User: The target is a DUF1798 family protein from Bacillaceae: MSKTEALALTEQMLKLLDEINDLYEEVRATKKECDFTNEVEPFAKKADELTDSWQQRIEAVIQNEQGHFTGERHVGQVVENIRQLSVQAFYWSTSYSRFKGYLQSTQFLLKTMERQLKESE

The starting nanobody, numbered sequentially, is: QVQLQESGGGLVQPGGSLRLSCTASESLSNYYFVGWYRQISGKERELVARIWIGNGSTDYSDSVKGRFTITRDNTKNTVYLQMNSLKRGDTAVYYCNAFRRRGYDSSEIWGQGTQVTVSS

Structure prediction before any mutation:
């Protein structure tokens, strides 16, 4: 079922955001200079793959729904935000307030979509 | 063959201003960030400023906050560094730097550098 797959991926996206937040908090606190080849690039590629899969499934659900799906117009914003946050987390010089703002807004959008997917079942 | 091309360096008196430009050979949307590092003679490169292409957020080193501003023009694939209230300690080679995001090639790219000299 497409909604079941979309819900599972949405939950994985929320876990990814928690991972991104934990990473940034550690990098910020320690001022760690992260290794590009062994840390940044593999994480960014993993995040991109999950995000691409999520986008494909959520858009298929939206297209198959006859009524309004809350959060439909924010799918692109979630994708863009996660792609940036997954790299920004490795750079301690990233603005703390802006990082947390984008992280929290993305989390809110994903939780809203998660709720909608559960209610439609 | 992706390249970053810097311009706008030169000689300026203390208190003066310069604007550096960094033009990418491809769309800025292909980058996670574009930014500026500098190398003061005899020292290692240090971050000056960085702009994140996806969400527009910016980072600045403490030494330039309030004096330098990084901006972008997506239609020209160009990032600018406006440098105001220049000091002799800002004398350095300034390098444009980017981190490409497209495909599976997430490579770090550097320009060749432009000299900024602040001298009376």
């Amino acid at each position: 079922m497409s909604k079941t797959e979309a819900l599972a991926l949405t939950e994985q996206m929320l876990k990814l955001l928690d991972e991104i937040n934990d990473l940034y908090e550690e990098v910020r606190a320690t001022k760690k200079e992260c290794d590009f080849t062994n840390e940044v690039e593999p994480f960014a590629k993993k995040a991109d793959e999950l995000t691409d899969s999520w986008q494909q499934r959520i858009e298929a659900v939206i297209q198959n729904e006859q009524g309004h799906f809350t959060g439909e117009r924010h799918v692109g914003q979630v994708v863009e935000n996660i792609r940036q946050l997954s790299v920004q987390a490795f750079y301690w010089s990233t603005s703390y307030s802006r990082f947390k703002g984008y992280l929290q807004s993305t989390q809110f959008l994903l939780k809203t979509m998660e709720r909608q997917l559960k209610e439609s079942e | 063959q992706v390249q970053l091309q810097e311009s706008g360096g030169g000689l300026v008196q203390p208190g003066g201003s310069l604007r550096l430009s960094c033009t990418a050979s491809e769309s800025l949307s292909n980058y996670y960030f574009v930014g500026w590092y500098r190398q003061i003679s005899g020292k290692e490169r240090e971050l000056v400023a960085r702009i994140w292409i996806g969400n527009g957020s910016t980072d600045y080193s403490d030494s330039v906050k309030g004096r330098f501003t990084i901006t972008r023009d997506n239609t020209k694939n160009t990032v600018y560094l406006q440098m105001n209230s220049l000091k002799r300690g800002d004398t350095a080679v300034y390098y444009c730097n980017a981190f490409r995001r497209r495909g599976y090639d997430s490579s770090e790219i550097w320009g060749q550098g432009t000299q900024v000299t602040v001298s009376s």

Reply: All structures and effects on binding described here are computed predictions, not measurements.

User: What happens on changing the binder's serine 57 to aspartate and serine 106 to leucine?

Reply: The modelled interface improves greatly, and both substitutions carry forward. In CDR2, Ser57 hydrogen-bonds to target Gln88, whereas Asp57 forms a salt bridge with target Arg98. In CDR3, Ser106 only grazes target Glu41, while the larger leucine rests against Glu41, Ala44 and Lys45. Charge pairing and added packing may both contribute.

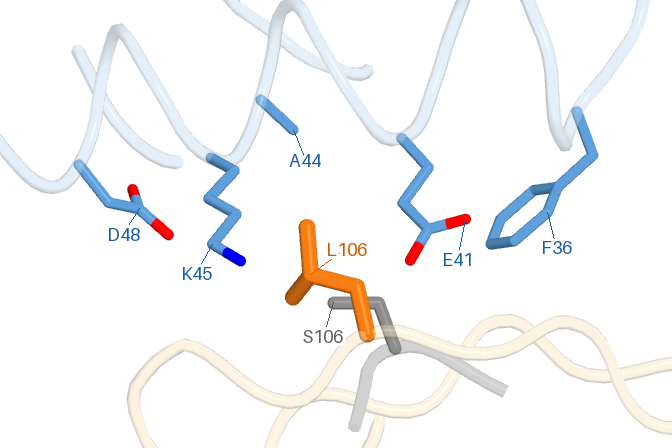
Serine 106 to leucine, with the old side chain gray, the new one orange, and target Phe36, Glu41, Ala44, Lys45 and Asp48 blue. Only one of the repeated predictions is pictured each time, with dashes for its possible hydrogen bonds; the text goes by what most predictions agree on, which may be fewer bonds.

User: Building on that, what about aspartate 59 to valine?

Reply: This variant is a much poorer predicted binder. Valine in CDR2 still touches target Ser93 but loses aspartate's hydrogen bond to it, and binder Arg50 loses its own too. A branched, nonpolar side chain probably fits this polar loop residue badly.

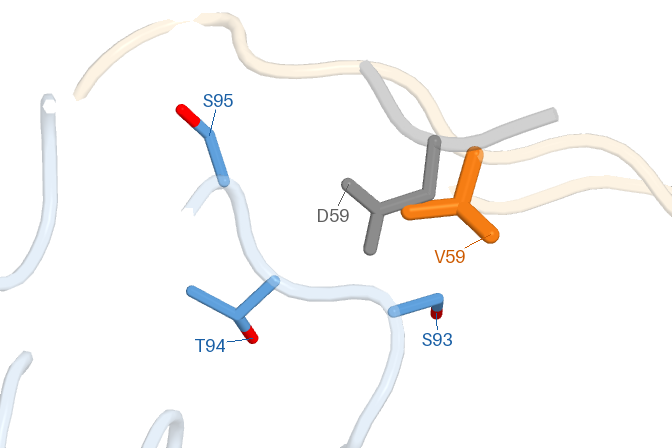
Aspartate 59 to valine, beside target Ser93, Thr94 and Ser95.

User: And phenylalanine 99 to valine?

Reply: The predicted effect is positive, making this the best design so far. Phe99 in CDR3 contacts target Phe36, Val40 and Val87, while valine keeps only Phe36. Lost contacts do not explain a gain, though less bulk may let the loop settle better.

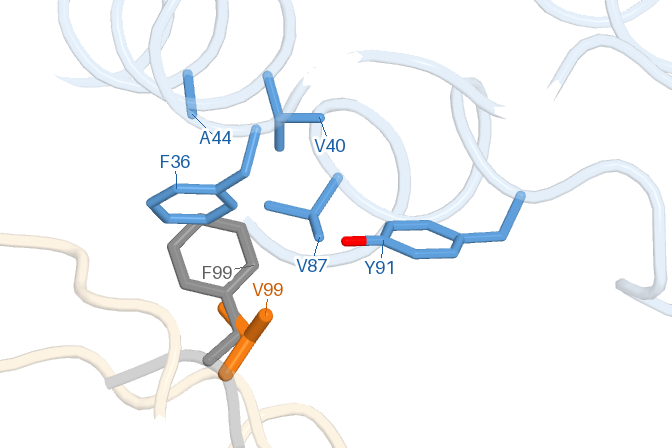
Phenylalanine 99 to valine, among target Phe36, Val40 and Val87.

User: How about tyrosine 32 to phenylalanine with tryptophan 52 to phenylalanine?

Reply: The pair is predicted to be harmful. In CDR1, position 32 adds target Gln84 and Gln88 to its Val87 contact, but the smaller ring at 52 in CDR2 gives up target Val87 and Gln88, keeping only Tyr91. The binder also shifts, and neither substitution can be blamed alone.

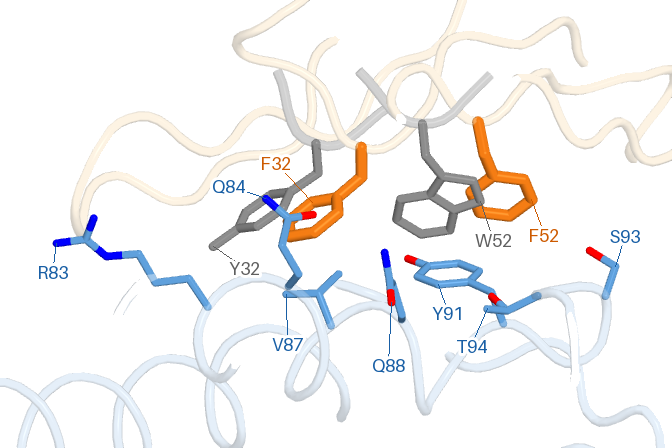
Tyrosine 32 and tryptophan 52 to phenylalanine, with target Gln84, Val87, Gln88 and Tyr91.

User: What does arginine 101 to tyrosine do?

Reply: The modelled interface deteriorates. Arg101 in CDR3 forms a salt bridge with target Asp48 and lies against target Arg83 despite their like charges. Tyrosine finds no lasting partner, suggesting that these contacts outweigh the repulsion.

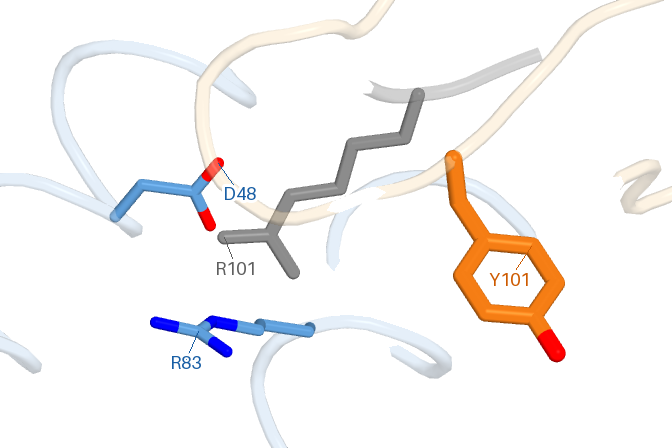
Arginine 101 to tyrosine, near target Asp48 and Arg83.

User: And glutamate 108 to valine?

Reply: The predicted effect is negative. Either side chain at this CDR3 position lies against target Phe36, so the contacts offer no clear explanation.

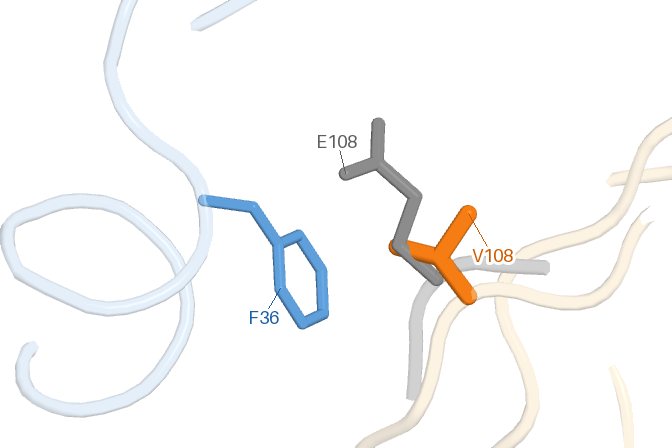
Glutamate 108 to valine, beside target Phe36.

User: What about phenylalanine 33 to leucine with glycine 103 to alanine?

Reply: Together they are predicted to be damaging. Leu33 in CDR1 retains the contact with target Tyr91, while Ala103 in CDR3 loses glycine's faint touch on target Asp48. The binder repositions, and its Tyr104 loses a hydrogen bond to target Asp52. Losing either the aromatic ring or glycine's flexibility could be responsible.

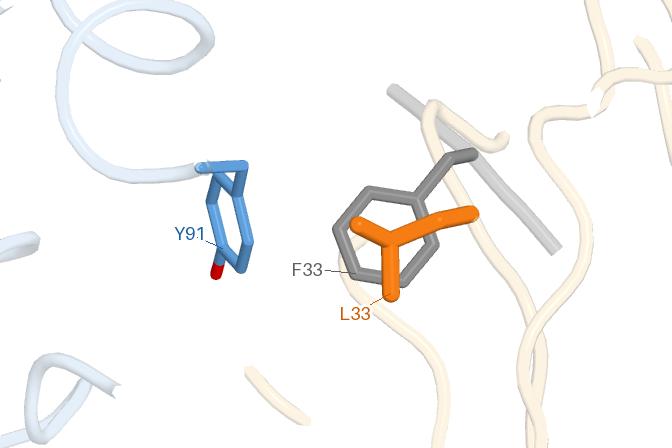
Phenylalanine 33 to leucine, against target Tyr91.

User: How does aspartate 59 to histidine fare?

Reply: It is predicted to be helpful and joins the best design so far. Histidine gives up the hydrogen bond to target Ser93 but stays against it and also reaches target Trp92, so ring packing may more than compensate. Elsewhere, binder Tyr32 gains a hydrogen bond to the target's Arg83 backbone, and framework Tyr37 gains one to target Glu33.

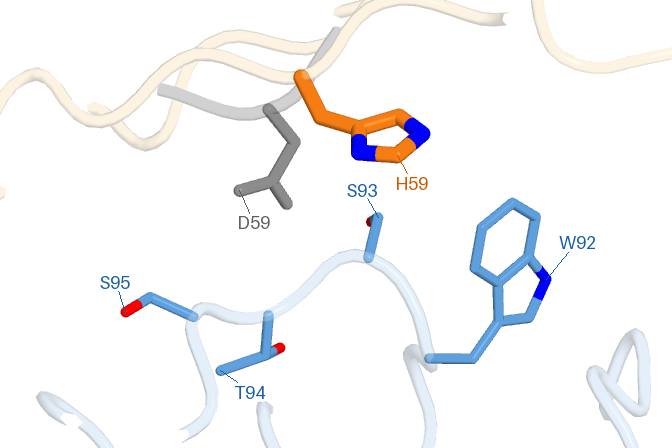
Aspartate 59 to histidine, along target Trp92, Ser93, Thr94 and Ser95.

User: And aspartate 57 to asparagine?

Reply: This is a poorer predicted binder. Asparagine is similar in size and still touches target Arg98, but cannot form the salt bridge, which suggests the charge matters.

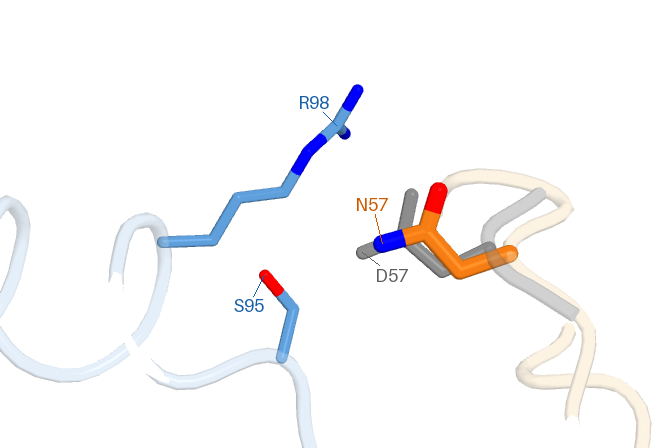
Aspartate 57 to asparagine, near target Ser95 and Arg98.

User: What about tyrosine 32 to valine with serine 107 to threonine?

Reply: The modelled interface deteriorates. Valine keeps target Val87 but loses Gln84 and the hydrogen bond to the Arg83 backbone. Position 107 in CDR3 only brushes target Phe36 either way, so losing tyrosine is the likelier cause, though it is not isolated.

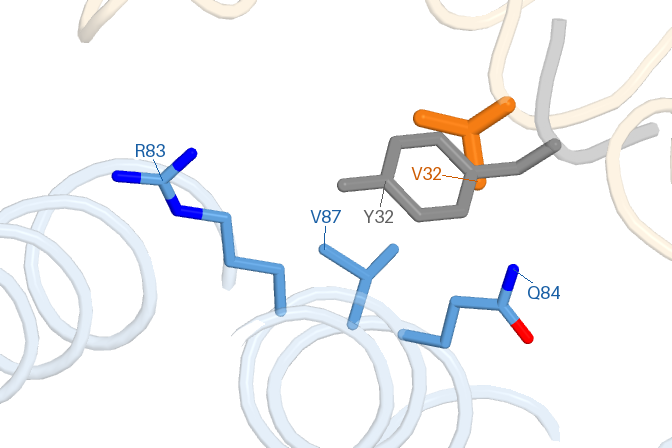
Tyrosine 32 to valine, with target Arg83, Gln84 and Val87.

User: And aspartate 57 to glutamate?

Reply: It is predicted to be harmful. The salt bridge with target Arg98 survives, but binder Asn55 loses contact with that arginine. The longer side chain may disturb the local fit, so charge alone seems insufficient.

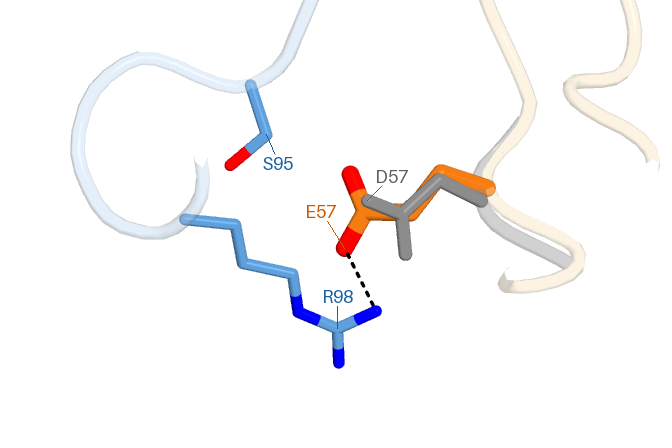
Aspartate 57 to glutamate, near target Ser95 and Arg98.

User: What does arginine 50 to isoleucine do?

Reply: Its predicted effect is negative. Arg50 in CDR2 hydrogen-bonds to target Ser93, which the shorter, nonpolar isoleucine scarcely reaches. That lost bond is a plausible cause.

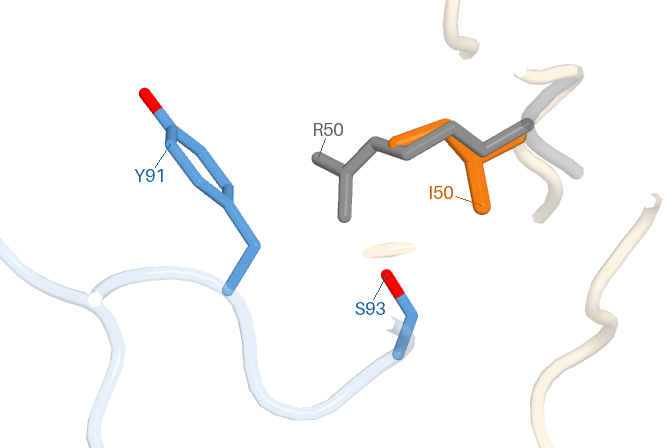
Arginine 50 to isoleucine, beside target Tyr91 and Ser93.

User: How about arginine 101 to phenylalanine?

Reply: The variant is a poorer predicted binder. The ring meets target Gln84 instead of Asp48 and Arg83. Binder Arg102 takes over the salt bridge, but binder Tyr104 loses its hydrogen bond to target Asp52, so the rearrangement apparently falls short of replacing Arg101.

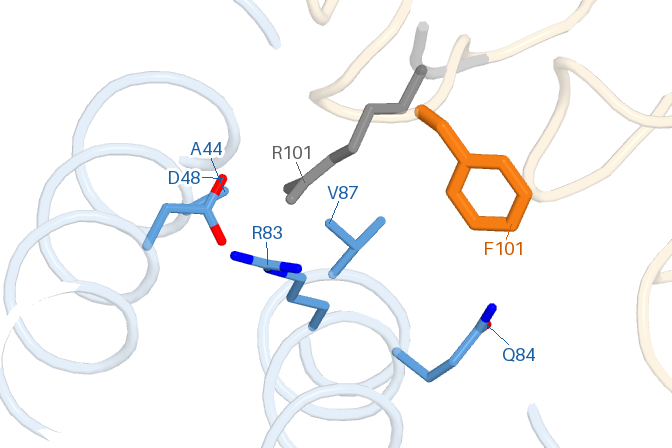
Arginine 101 to phenylalanine, among target Asp48, Arg83 and Gln84.

User: And tyrosine 32 to phenylalanine alone?

Reply: It is predicted to be damaging. The ring still lies on target Gln84 and Val87, but the hydrogen bond to the Arg83 backbone disappears, and binder Trp52 loses target Gln88. The hydroxyl probably helps anchor CDR1 on this helix.

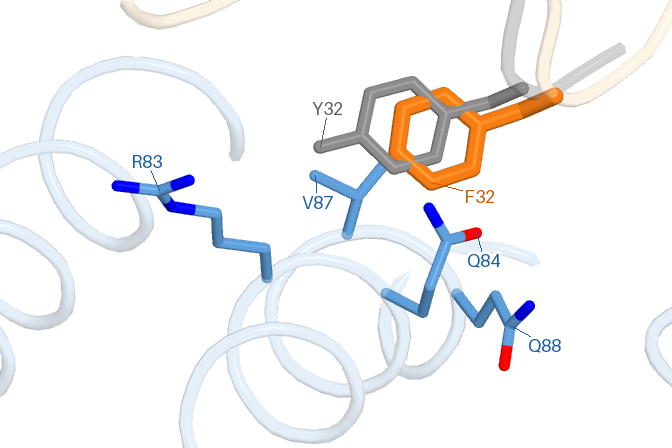
Tyrosine 32 to phenylalanine, with target Arg83, Gln84, Val87 and Gln88.

User: What about phenylalanine 33 to isoleucine?

Reply: The modelled interface deteriorates sharply. Both residues contact target Tyr91, while target Glu33 trades its hydrogen bond with binder Tyr37 for a salt bridge with binder Arg50. A flat ring probably suits Tyr91 better than a branched chain, consistent with the leucine variant.

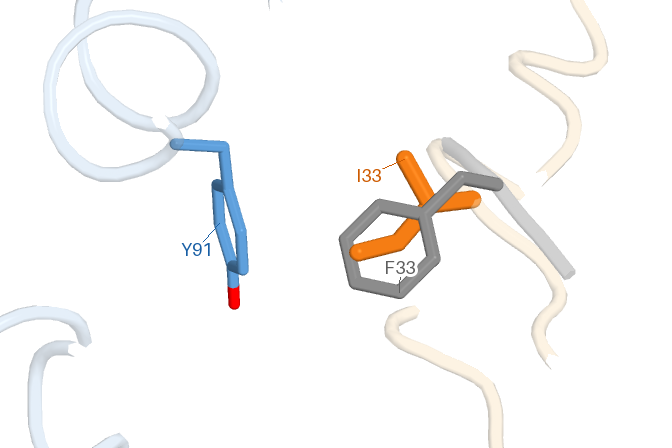
Phenylalanine 33 to isoleucine, against target Tyr91.

User: And valine 99 to isoleucine?

Reply: The predicted effect is negative. Both touch target Phe36, so the contacts leave this unexplained. Since phenylalanine also trails valine, space may be limited.

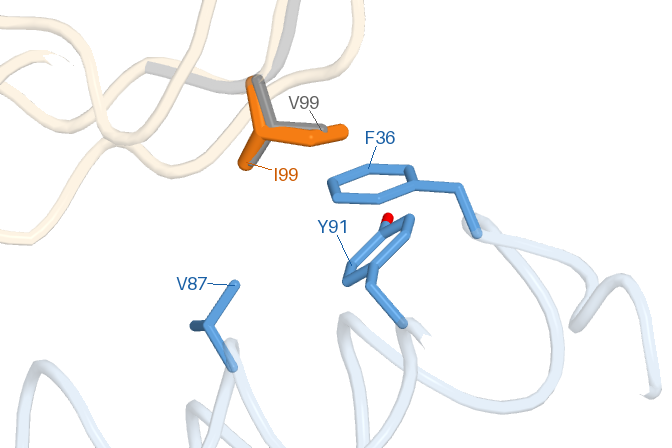
Valine 99 to isoleucine, among target Phe36, Val87 and Tyr91.

User: How does tyrosine 104 to histidine fare?

Reply: It is predicted to be tolerated, with essentially no change, and Tyr104 stays. Either ring hydrogen-bonds from CDR3 to target Asp52, which may matter more than tyrosine's additional packing there.

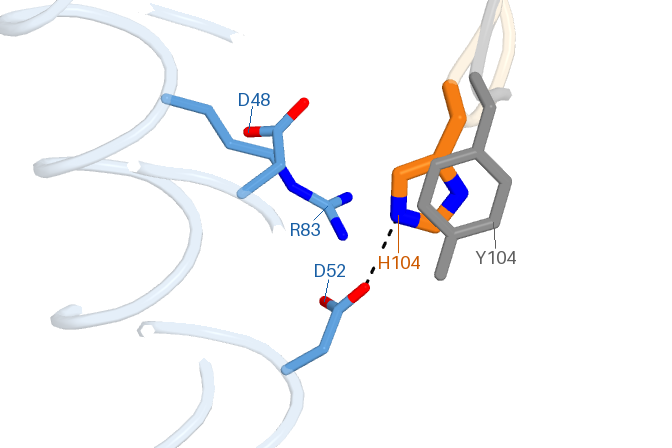
Tyrosine 104 to histidine, near target Asp48, Asp52 and Arg83.

User: Which design is best overall?

Reply: It combines serine 57 to aspartate, aspartate 59 to histidine, phenylalanine 99 to valine and serine 106 to leucine. It is a far better predicted binder than the start, with a confidently modelled interface: QVQLQESGGGLVQPGGSLRLSCTASESLSNYYFVGWYRQISGKERELVARIWIGNGDTHYSDSVKGRFTITRDNTKNTVYLQMNSLKRGDTAVYYCNAVRRRGYDLSEIWGQGTQVTVSS

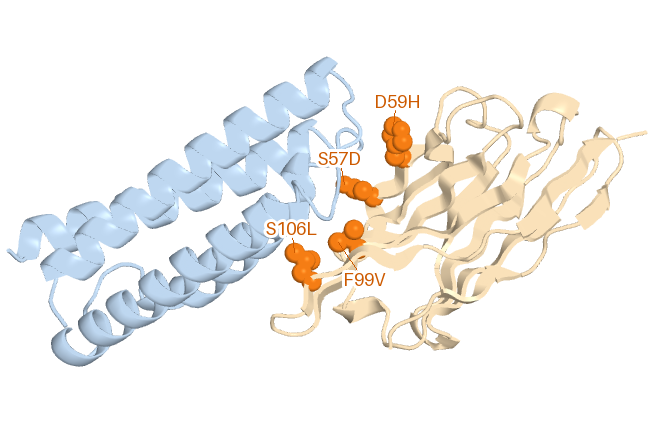
The final complex, with the target pale blue, the binder pale orange and the substituted side chains as orange spheres.

User: What does this target want from a binder?

Reply: Around the target loop bearing Tyr91, Trp92 and Ser93, the predictions favor rings, namely binder Phe33, His59 and probably Trp52, plus a hydrogen bond from Arg50. On the helices they favor matched polar partners: binder Asp57 for target Arg98, Arg101 for target Asp48, Tyr32 for the target's Arg83 backbone, and tyrosine or histidine at 104 for target Asp52. Around target Phe36 they favor the binder's compact Val99, alongside Glu108 and Leu106, although leucine's contribution is never isolated.

The predictions weigh most heavily against isoleucine at binder position 33 and valine at 59. They also disfavor enlarging Val99, neutralizing or lengthening Asp57, removing Tyr32's hydroxyl, and replacing Arg50, Arg101 or Glu108 with hydrophobic side chains.